The target is an SH3 domain-containing protein from Actinomycetes.

Target sequence: MLERIRAAAVLAVAAAAVTAAPAHATVQSGSGTINDPWVPTRAAHITCQTATLFGNYTPGQGHSDPIATLVQGNYIGVRYITADHYSADVFWHGSSKWGFLLRDCFALN

Starting nanobody, numbered sequentially along the chain: QVQLQESGGGLVQPGGSLRLSCAASGSIRGIRALGWYRQPPGKQREWVATISRKGKTDYADSVKGRFAISRDNAKNTVYLQMNDLKPEDTAVYYCNAYQNGRMSWGQGTQVTVSS

Here is the predicted structure of the unmutated complex.
């Protein structure tokens, strides 16, 4: 009776220990929306031959204020994808610049 | 500038279907994406669906599994197939195009879903 209960308790403790993940700085939070952005930024890369990094994006109007040109394969960090899925707020590690990039010109890693 | 013309709106009962069309003409070179937005009565315009030049499609959560966006490149036309329509789908539906960093809009077509 007690040995069966002890064996079940040991298995339950082991199962509970499997569910306890260590706290790491690498845990990503957020859903990638403007109100719940990815933290830290989510890794991605440019898929278009060239892609313009813009200073601004206005839903319904488009991008403005070109600030840099990225090329295929450049690595970026994505903070959020805009609600209309046309654009994303990104960080370009190559020049430490934030901006908006056409959604179709990058892929999440 | 690109010209966009929607058609196919109308009155339909809940559970019904409609297919919207949007013909693009004029300066159509360099269109990177085509899409649909809608404006329900008394509300702000909201995004519905997008199809990119590469054919990637994206949908608002409220229409996933019911709506399908497609395009016919030979006709420069984008379609929105709307199935299992609900009263909350009642809106003016706008076609849009992303080209040269800017968005262009059609005039809209009314969809009314009423029991």
């Amino acid at each position: 009776m007690l040995e069966r209960i002890r064996a079940a308790a040991v298995l339950a403790v082991a199962a509970a220990a499997v569910t306890a993940a260590p706290a790491h700085a690498t845990v990503q939070s957020g859903s990638g929306t403007i109100n719940d952005p990815w933290v830290p930024t989510r890794a991605a890369h440019i898929t278009c031959q060239t892609a313009t990094l813009f200073g601004n994006y206005t839903p319904g109007q488009g991008h403005s204020d070109p600030i840099a040109t990225l090329v295929q394969g450049n690595y970026i960090g994505v903070r959020y994808i805009t609600a209309d899925h046309y654009s994303a707020d990104v960080f370009w590690h190559g020049s430490s610049k934030w901006g908006f990039l056409l959604r179709d010109c990058f892929a999440l890693n | 500038q690109v010209q966009l013309q929607e058609s196919g709106g109308g009155l339909v009962q809940p559970g019904g279907s409609l297919r919207l069309s949007c013909a693009a003409s004029g300066s159509i070179r360099g269109i990177r994406a085509l899409g649909w937005y809608r404006q329900p009565p008394g509300k702000q315009r909201e995004w519905v669906a997008t199809i990119s030049r590469k054919g990637k499609t994206d949908y608002a959560d409220s229409v996933k599994g019911r709506f399908a966006i497609s395009r016919d490149n030979a006709k420069n036309t984008v379609y929105l197939q709307m199935n299992d329509l609900k009263p909350e789908d009642t809106a003016v539906y706008y076609c849009n195009a992303y080209q040269n960093g800017r968005m262009s809009w059609g005039q809209g077509t009314q969809v009314t879903v009423s029991s």

All structures and binding outcomes here are computed predictions, and none has been tested by experiment.

## Design 1: G101S

The binder's G101, in CDR3, made a backbone-to-backbone hydrogen bond with target H63. Replacing it with serine left predicted binding about the same. Serine kept the bond and rested against H63, but contacts with target D104 and H85 disappeared elsewhere, perhaps offsetting that addition. The starting sequence remained the best design so far.

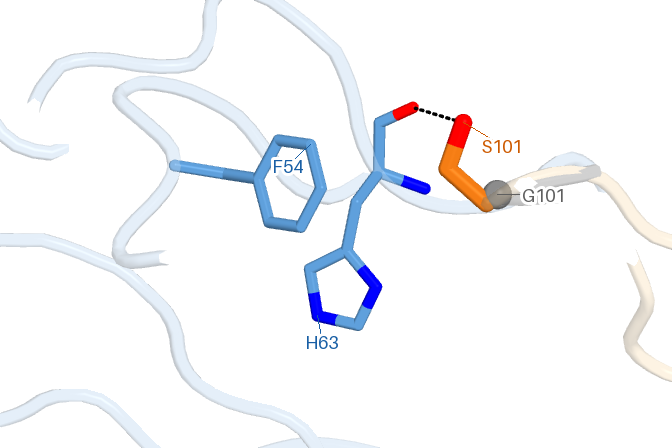
G101S near target F54 and H63, with the old side chain gray, the new one orange and target residues blue. The close-ups each come from a single predicted structure, whose polar contacts are dashed; a bond that most other predictions lack is treated as absent in the text.

## Design 2: S52F

In CDR2, S52 hydrogen-bonded to target D104. Phenylalanine here produced a large predicted gain. The ring gave up that bond but lay against both R103 and D104 of the target, while binder T50 gained a hydrogen bond to target Y86. Covering this loop with a broad side chain was probably worth more than one small polar contact. S52F was carried forward.

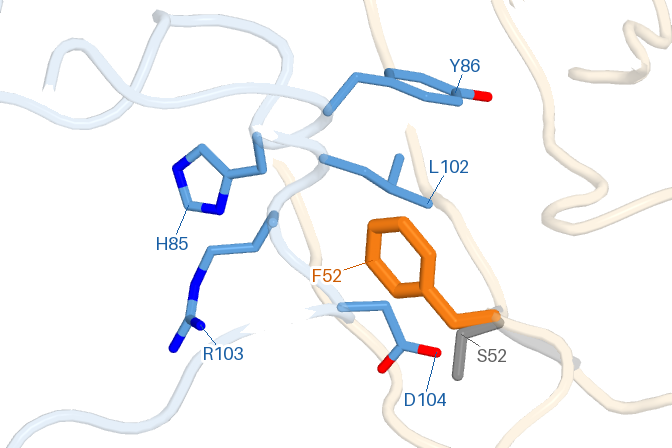
S52F beside target Y86, L102, R103 and D104.

## Design 3: F52I + Y98F

Binder F52 covered target R103 and D104, while Y98 in CDR3 hydrogen-bonded to target H63 and touched Y86 and L102. Changing both was predicted to impair binding severely, and the complex could not be modelled reliably. The pair removed a ring at one site and a hydroxyl at the other, so either or both could be responsible. Neither was kept.

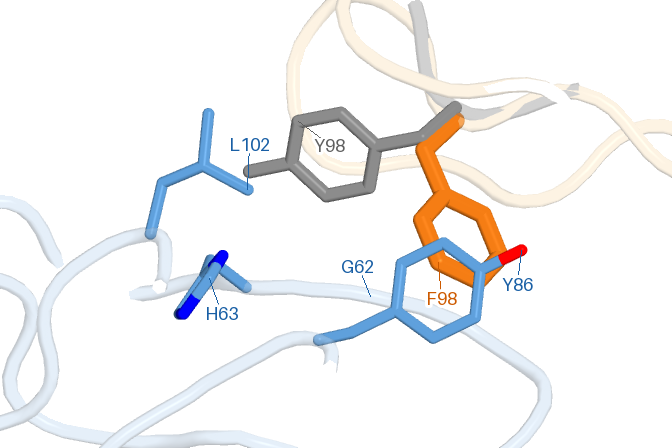
Y98F laid onto the earlier design's pose, near target H63, Y86 and L102.

## Design 4: A33Q

The small CDR1 residue A33 sat against target Y86. With glutamine there, the nanobody was predicted to bind more weakly, so alanine stayed. Glutamine formed hydrogen bonds to the target backbone at Y86, R103 and D104, but binder T50 and K54 lost hydrogen bonds of their own. The contacts alone do not explain the loss, though fitting a longer polar side chain may have disturbed its neighbors.

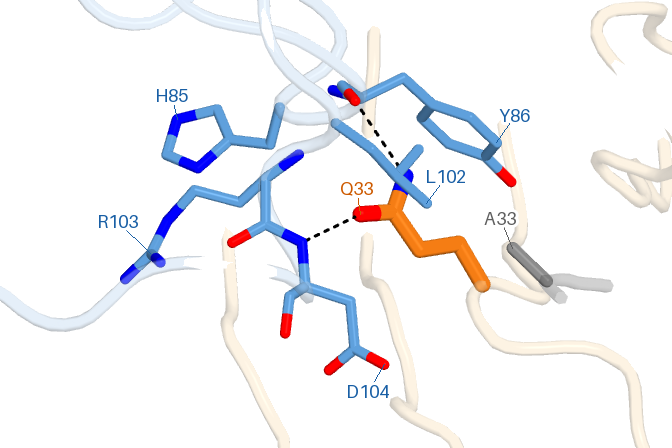
A33Q among target Y86, L102, R103 and D104.

## Design 5: M103N

Binder M103, in CDR3, nestled among target Y57, G60, Q61 and Y86 and shared a backbone hydrogen bond with Q61. Asparagine brought a large predicted loss and was discarded. No dependable binding arrangement emerged. A short polar amide is probably a poor replacement for a nonpolar side chain between two tyrosines.

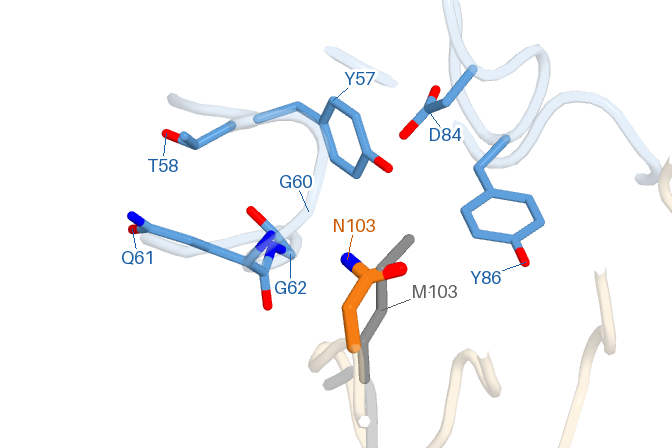
M103N with target Y57, G60, Q61 and Y86.

## Design 6: R102Y

Next door in CDR3, R102 only grazed target Q61 and H63. Tyrosine was predicted to impair binding, and arginine was retained. The ring kept just a faint contact with Q61. Such marginal contacts say little about the cause, although losing a flexible, positively charged side chain may have mattered.

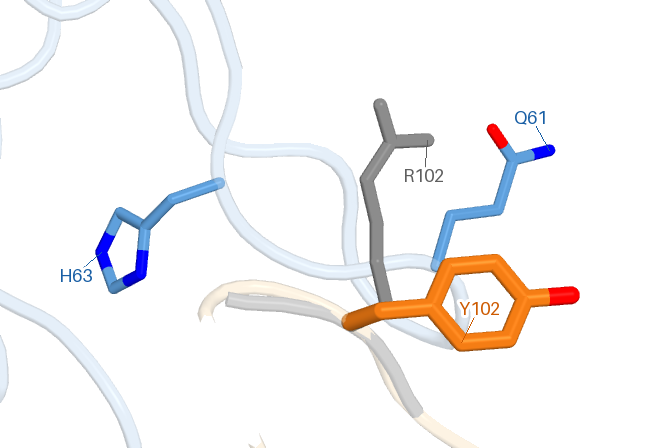
R102Y near target Q61 and H63.

## Design 7: R102K

The same arginine, at the fringe of target Q61 and H63, was changed to lysine. Predicted binding was essentially unchanged, and the best design so far stood. Lysine brushed both residues as well as target S64. Together with the tyrosine result, this suggests that the position suits a long, basic side chain.

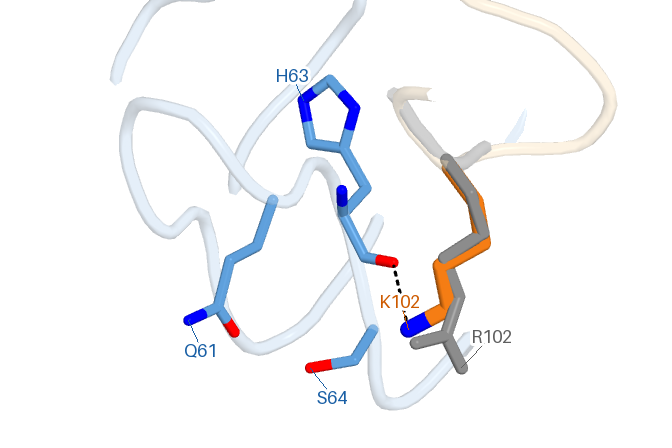
R102K near target Q61, H63 and S64.

## Design 8: M103W

Tryptophan replaced the methionine that lay between target Y57, G60, Q61 and Y86. This design was predicted to bind far more weakly and was set aside. Its placement on the target was too uncertain to interpret, but the rigid double ring was probably too big for the space.

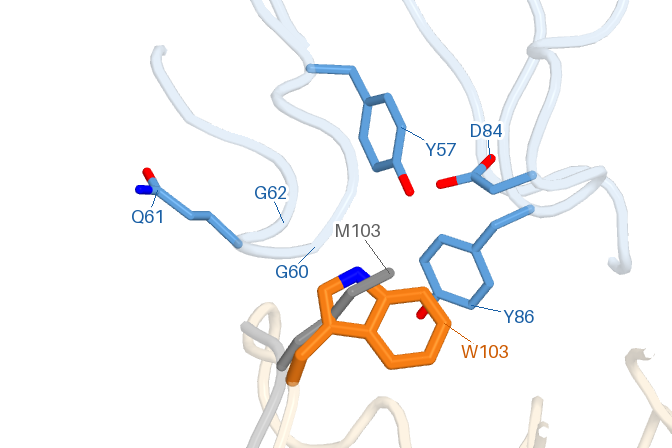
M103W with target Y57, G60, Q61 and Y86.

## Design 9: M103I

That methionine, cradled by the target's Y57 to Q61 stretch and Y86, next became isoleucine. The prediction hardly moved, so methionine stayed. Isoleucine lost touch with target Y57 but reached G62, keeping the G60 and Y86 contacts and the backbone bond to Q61. Taken together, the substitutions here point to a site for a medium-sized nonpolar side chain.

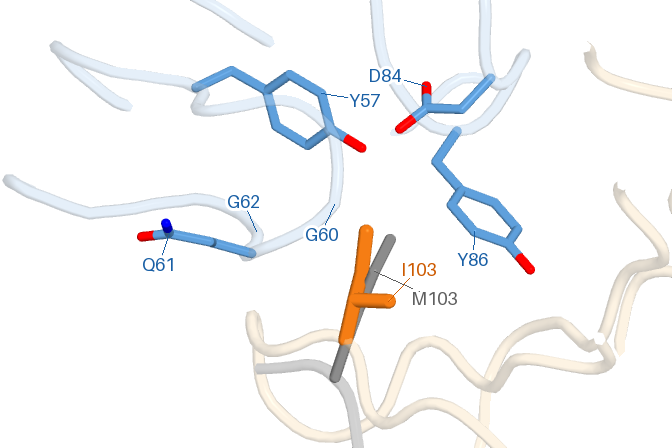
M103I with target Y57, G60, Q61, G62 and Y86.

## Design 10: A33W

Binder A33, whose partner was target Y86, was enlarged to tryptophan. The result was a steep predicted loss, with no trustworthy model of the complex, and the substitution was dropped. As with glutamine, the likely problem was limited room beside Y86.

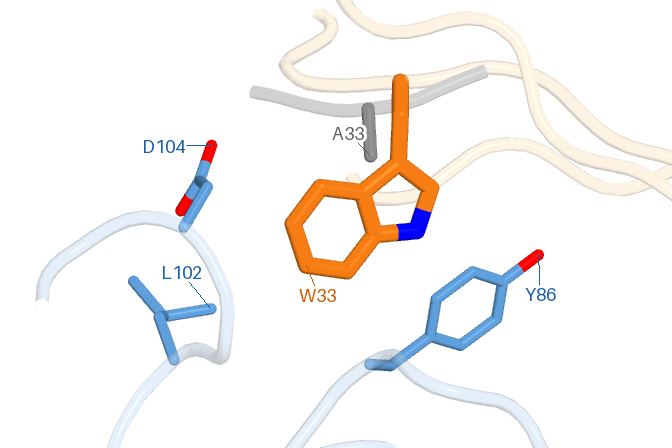
A33W near target Y86, L102 and D104.

## Design 11: K56F

In CDR2, K56 held its positive charge close to the positively charged target R103. Phenylalanine was predicted to improve binding. The ring made only slight contact with target D104, so the benefit probably came from removing the repulsion rather than from new packing. K56F joined S52F in the best design so far.

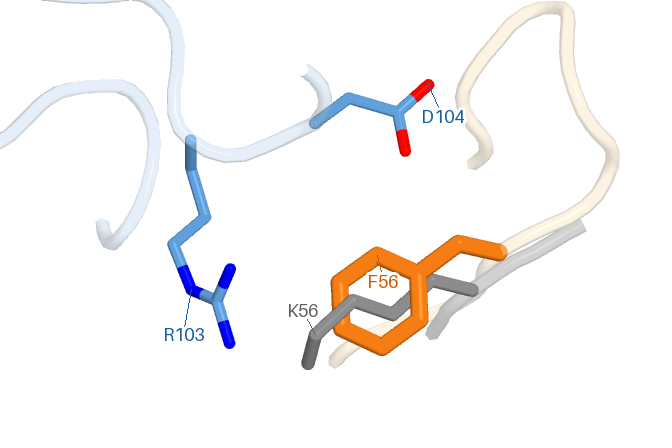
K56F beside target R103 and D104.

## Design 12: G101S

Binder G101, with its backbone bond to target H63, was again changed to serine, now alongside S52F and K56F. This time there was a predicted gain, and G101S was carried forward. Serine preserved that bond, added another to the H63 backbone and touched target F54. These extra contacts may explain the difference from Design 1, and they show why a substitution can deserve a second test once the rest of the binder has changed.

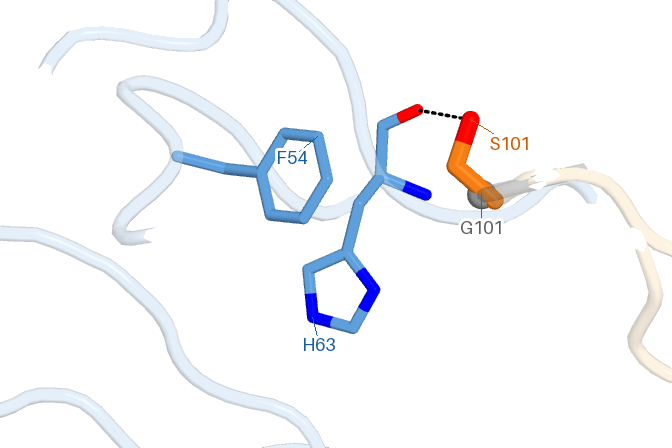
G101S beside target F54 and H63.

## Design 13: R29S

R29 in CDR1 had no consistent contact with the target. Serine made no appreciable difference to predicted binding and was not adopted. It did not engage the target either, as expected for a position outside the interface.

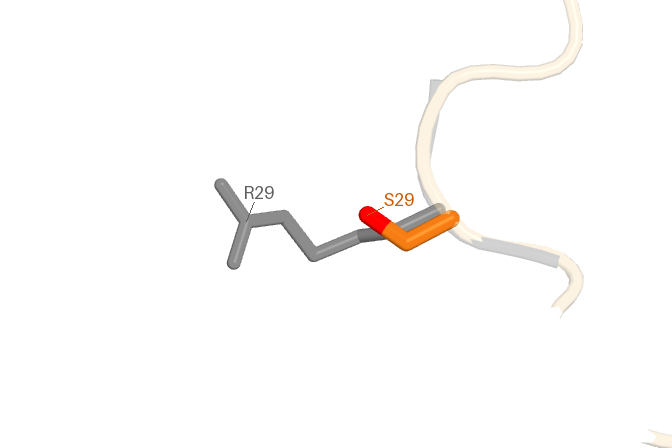
R29S, with no target residue close enough to be drawn.

## Design 14: F52S

Binder F52, by now touching target L102, R103 and D104, was returned to serine. Predicted binding fell sharply. Serine recovered its hydrogen bond to D104 but left L102 and R103 uncovered, and binder T50 lost its bond to target Y86. This mirrored Design 2 and supported the value of the ring, which was retained.

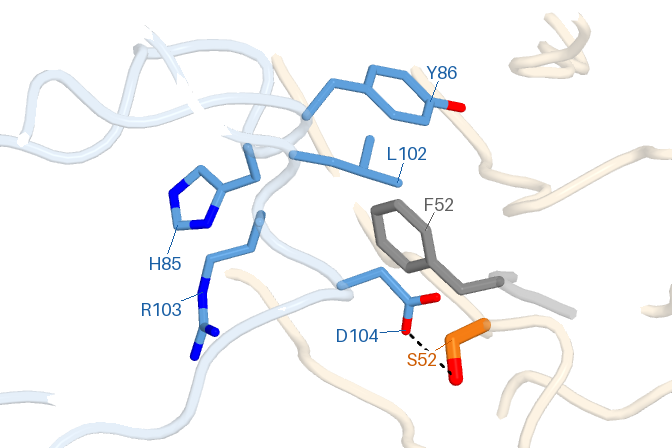
F52S beside target Y86, L102, R103 and D104.

## Design 15: R32E

In CDR1, R32 leaned on target L102 and formed a salt bridge with D104. Reversing its charge was predicted to impair binding greatly, so arginine stayed. Glutamate still touched L102, but the salt bridge was gone, and a negative charge near D104 probably turned attraction into repulsion.

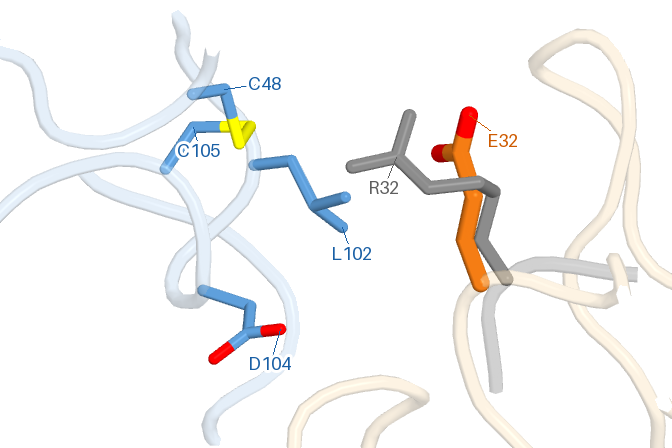
R32E near target L102 and D104.

## Design 16: K54S + T57I

Binder K54 hydrogen-bonded to target T47 and the D104 backbone, while T57, also in CDR2, had no lasting target contact. With both replaced, the nanobody was predicted to bind more tightly, and the pair was kept. S54 sat against target D104 and hydrogen-bonded to it, binder F52 gained contact with target Y86, and I57 stayed off the target. A closer CDR2 fit is plausible, but neither substitution was tested alone, so the credit cannot be divided.

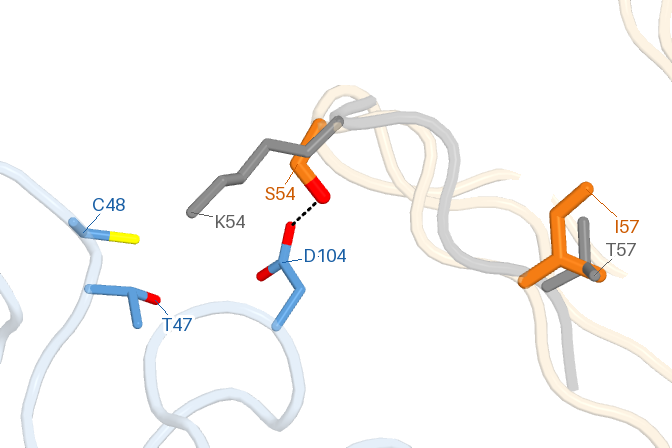
K54S + T57I with target T47, C48 and D104.

## What this target wants

The best design overall carried S52F + K54S + K56F + T57I + G101S. It had a confidently modelled interface and was predicted to bind far more tightly than the starting nanobody.

Final sequence: QVQLQESGGGLVQPGGSLRLSCAASGSIRGIRALGWYRQPPGKQREWVATIFRSGFIDYADSVKGRFAISRDNAKNTVYLQMNDLKPEDTAVYYCNAYQNSRMSWGQGTQVTVSS

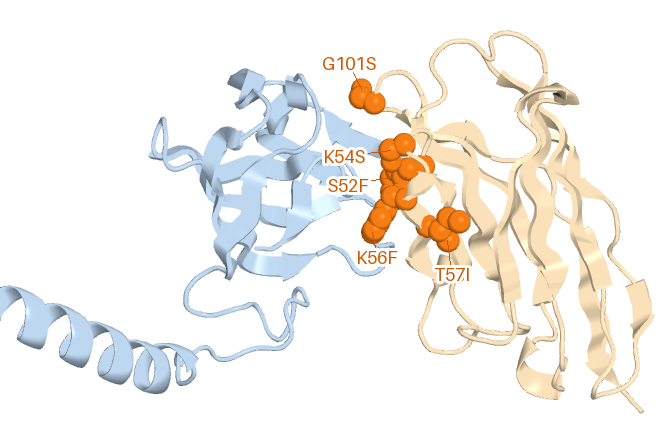
The final complex, with the target pale blue, the binder pale orange and side chains that differ from the start as orange spheres.

Around target L102, R103 and D104, the predictions favor an aromatic ring at binder position 52, arginine at 32 to pair with D104, and an uncharged residue such as phenylalanine at 56. Serine at 54 was favored in combination with isoleucine at 57.

Along the target's Y57 to H63 stretch, they favor methionine or isoleucine at binder position 103, arginine or lysine at 102, and serine at 101 once S52F and K56F are present. Binder Y37, W47, T50, D58, N96, Y98 and W105 complete the modelled interface around target G60, H63, D84, H85 and Y86, although none was tested individually.

The predictions argue against enlarging binder A33, placing a short polar or very bulky residue at 103, putting tyrosine at 102, or shrinking F52 to serine. They also disfavor like charges, whether positive beside target R103 or negative beside target D104.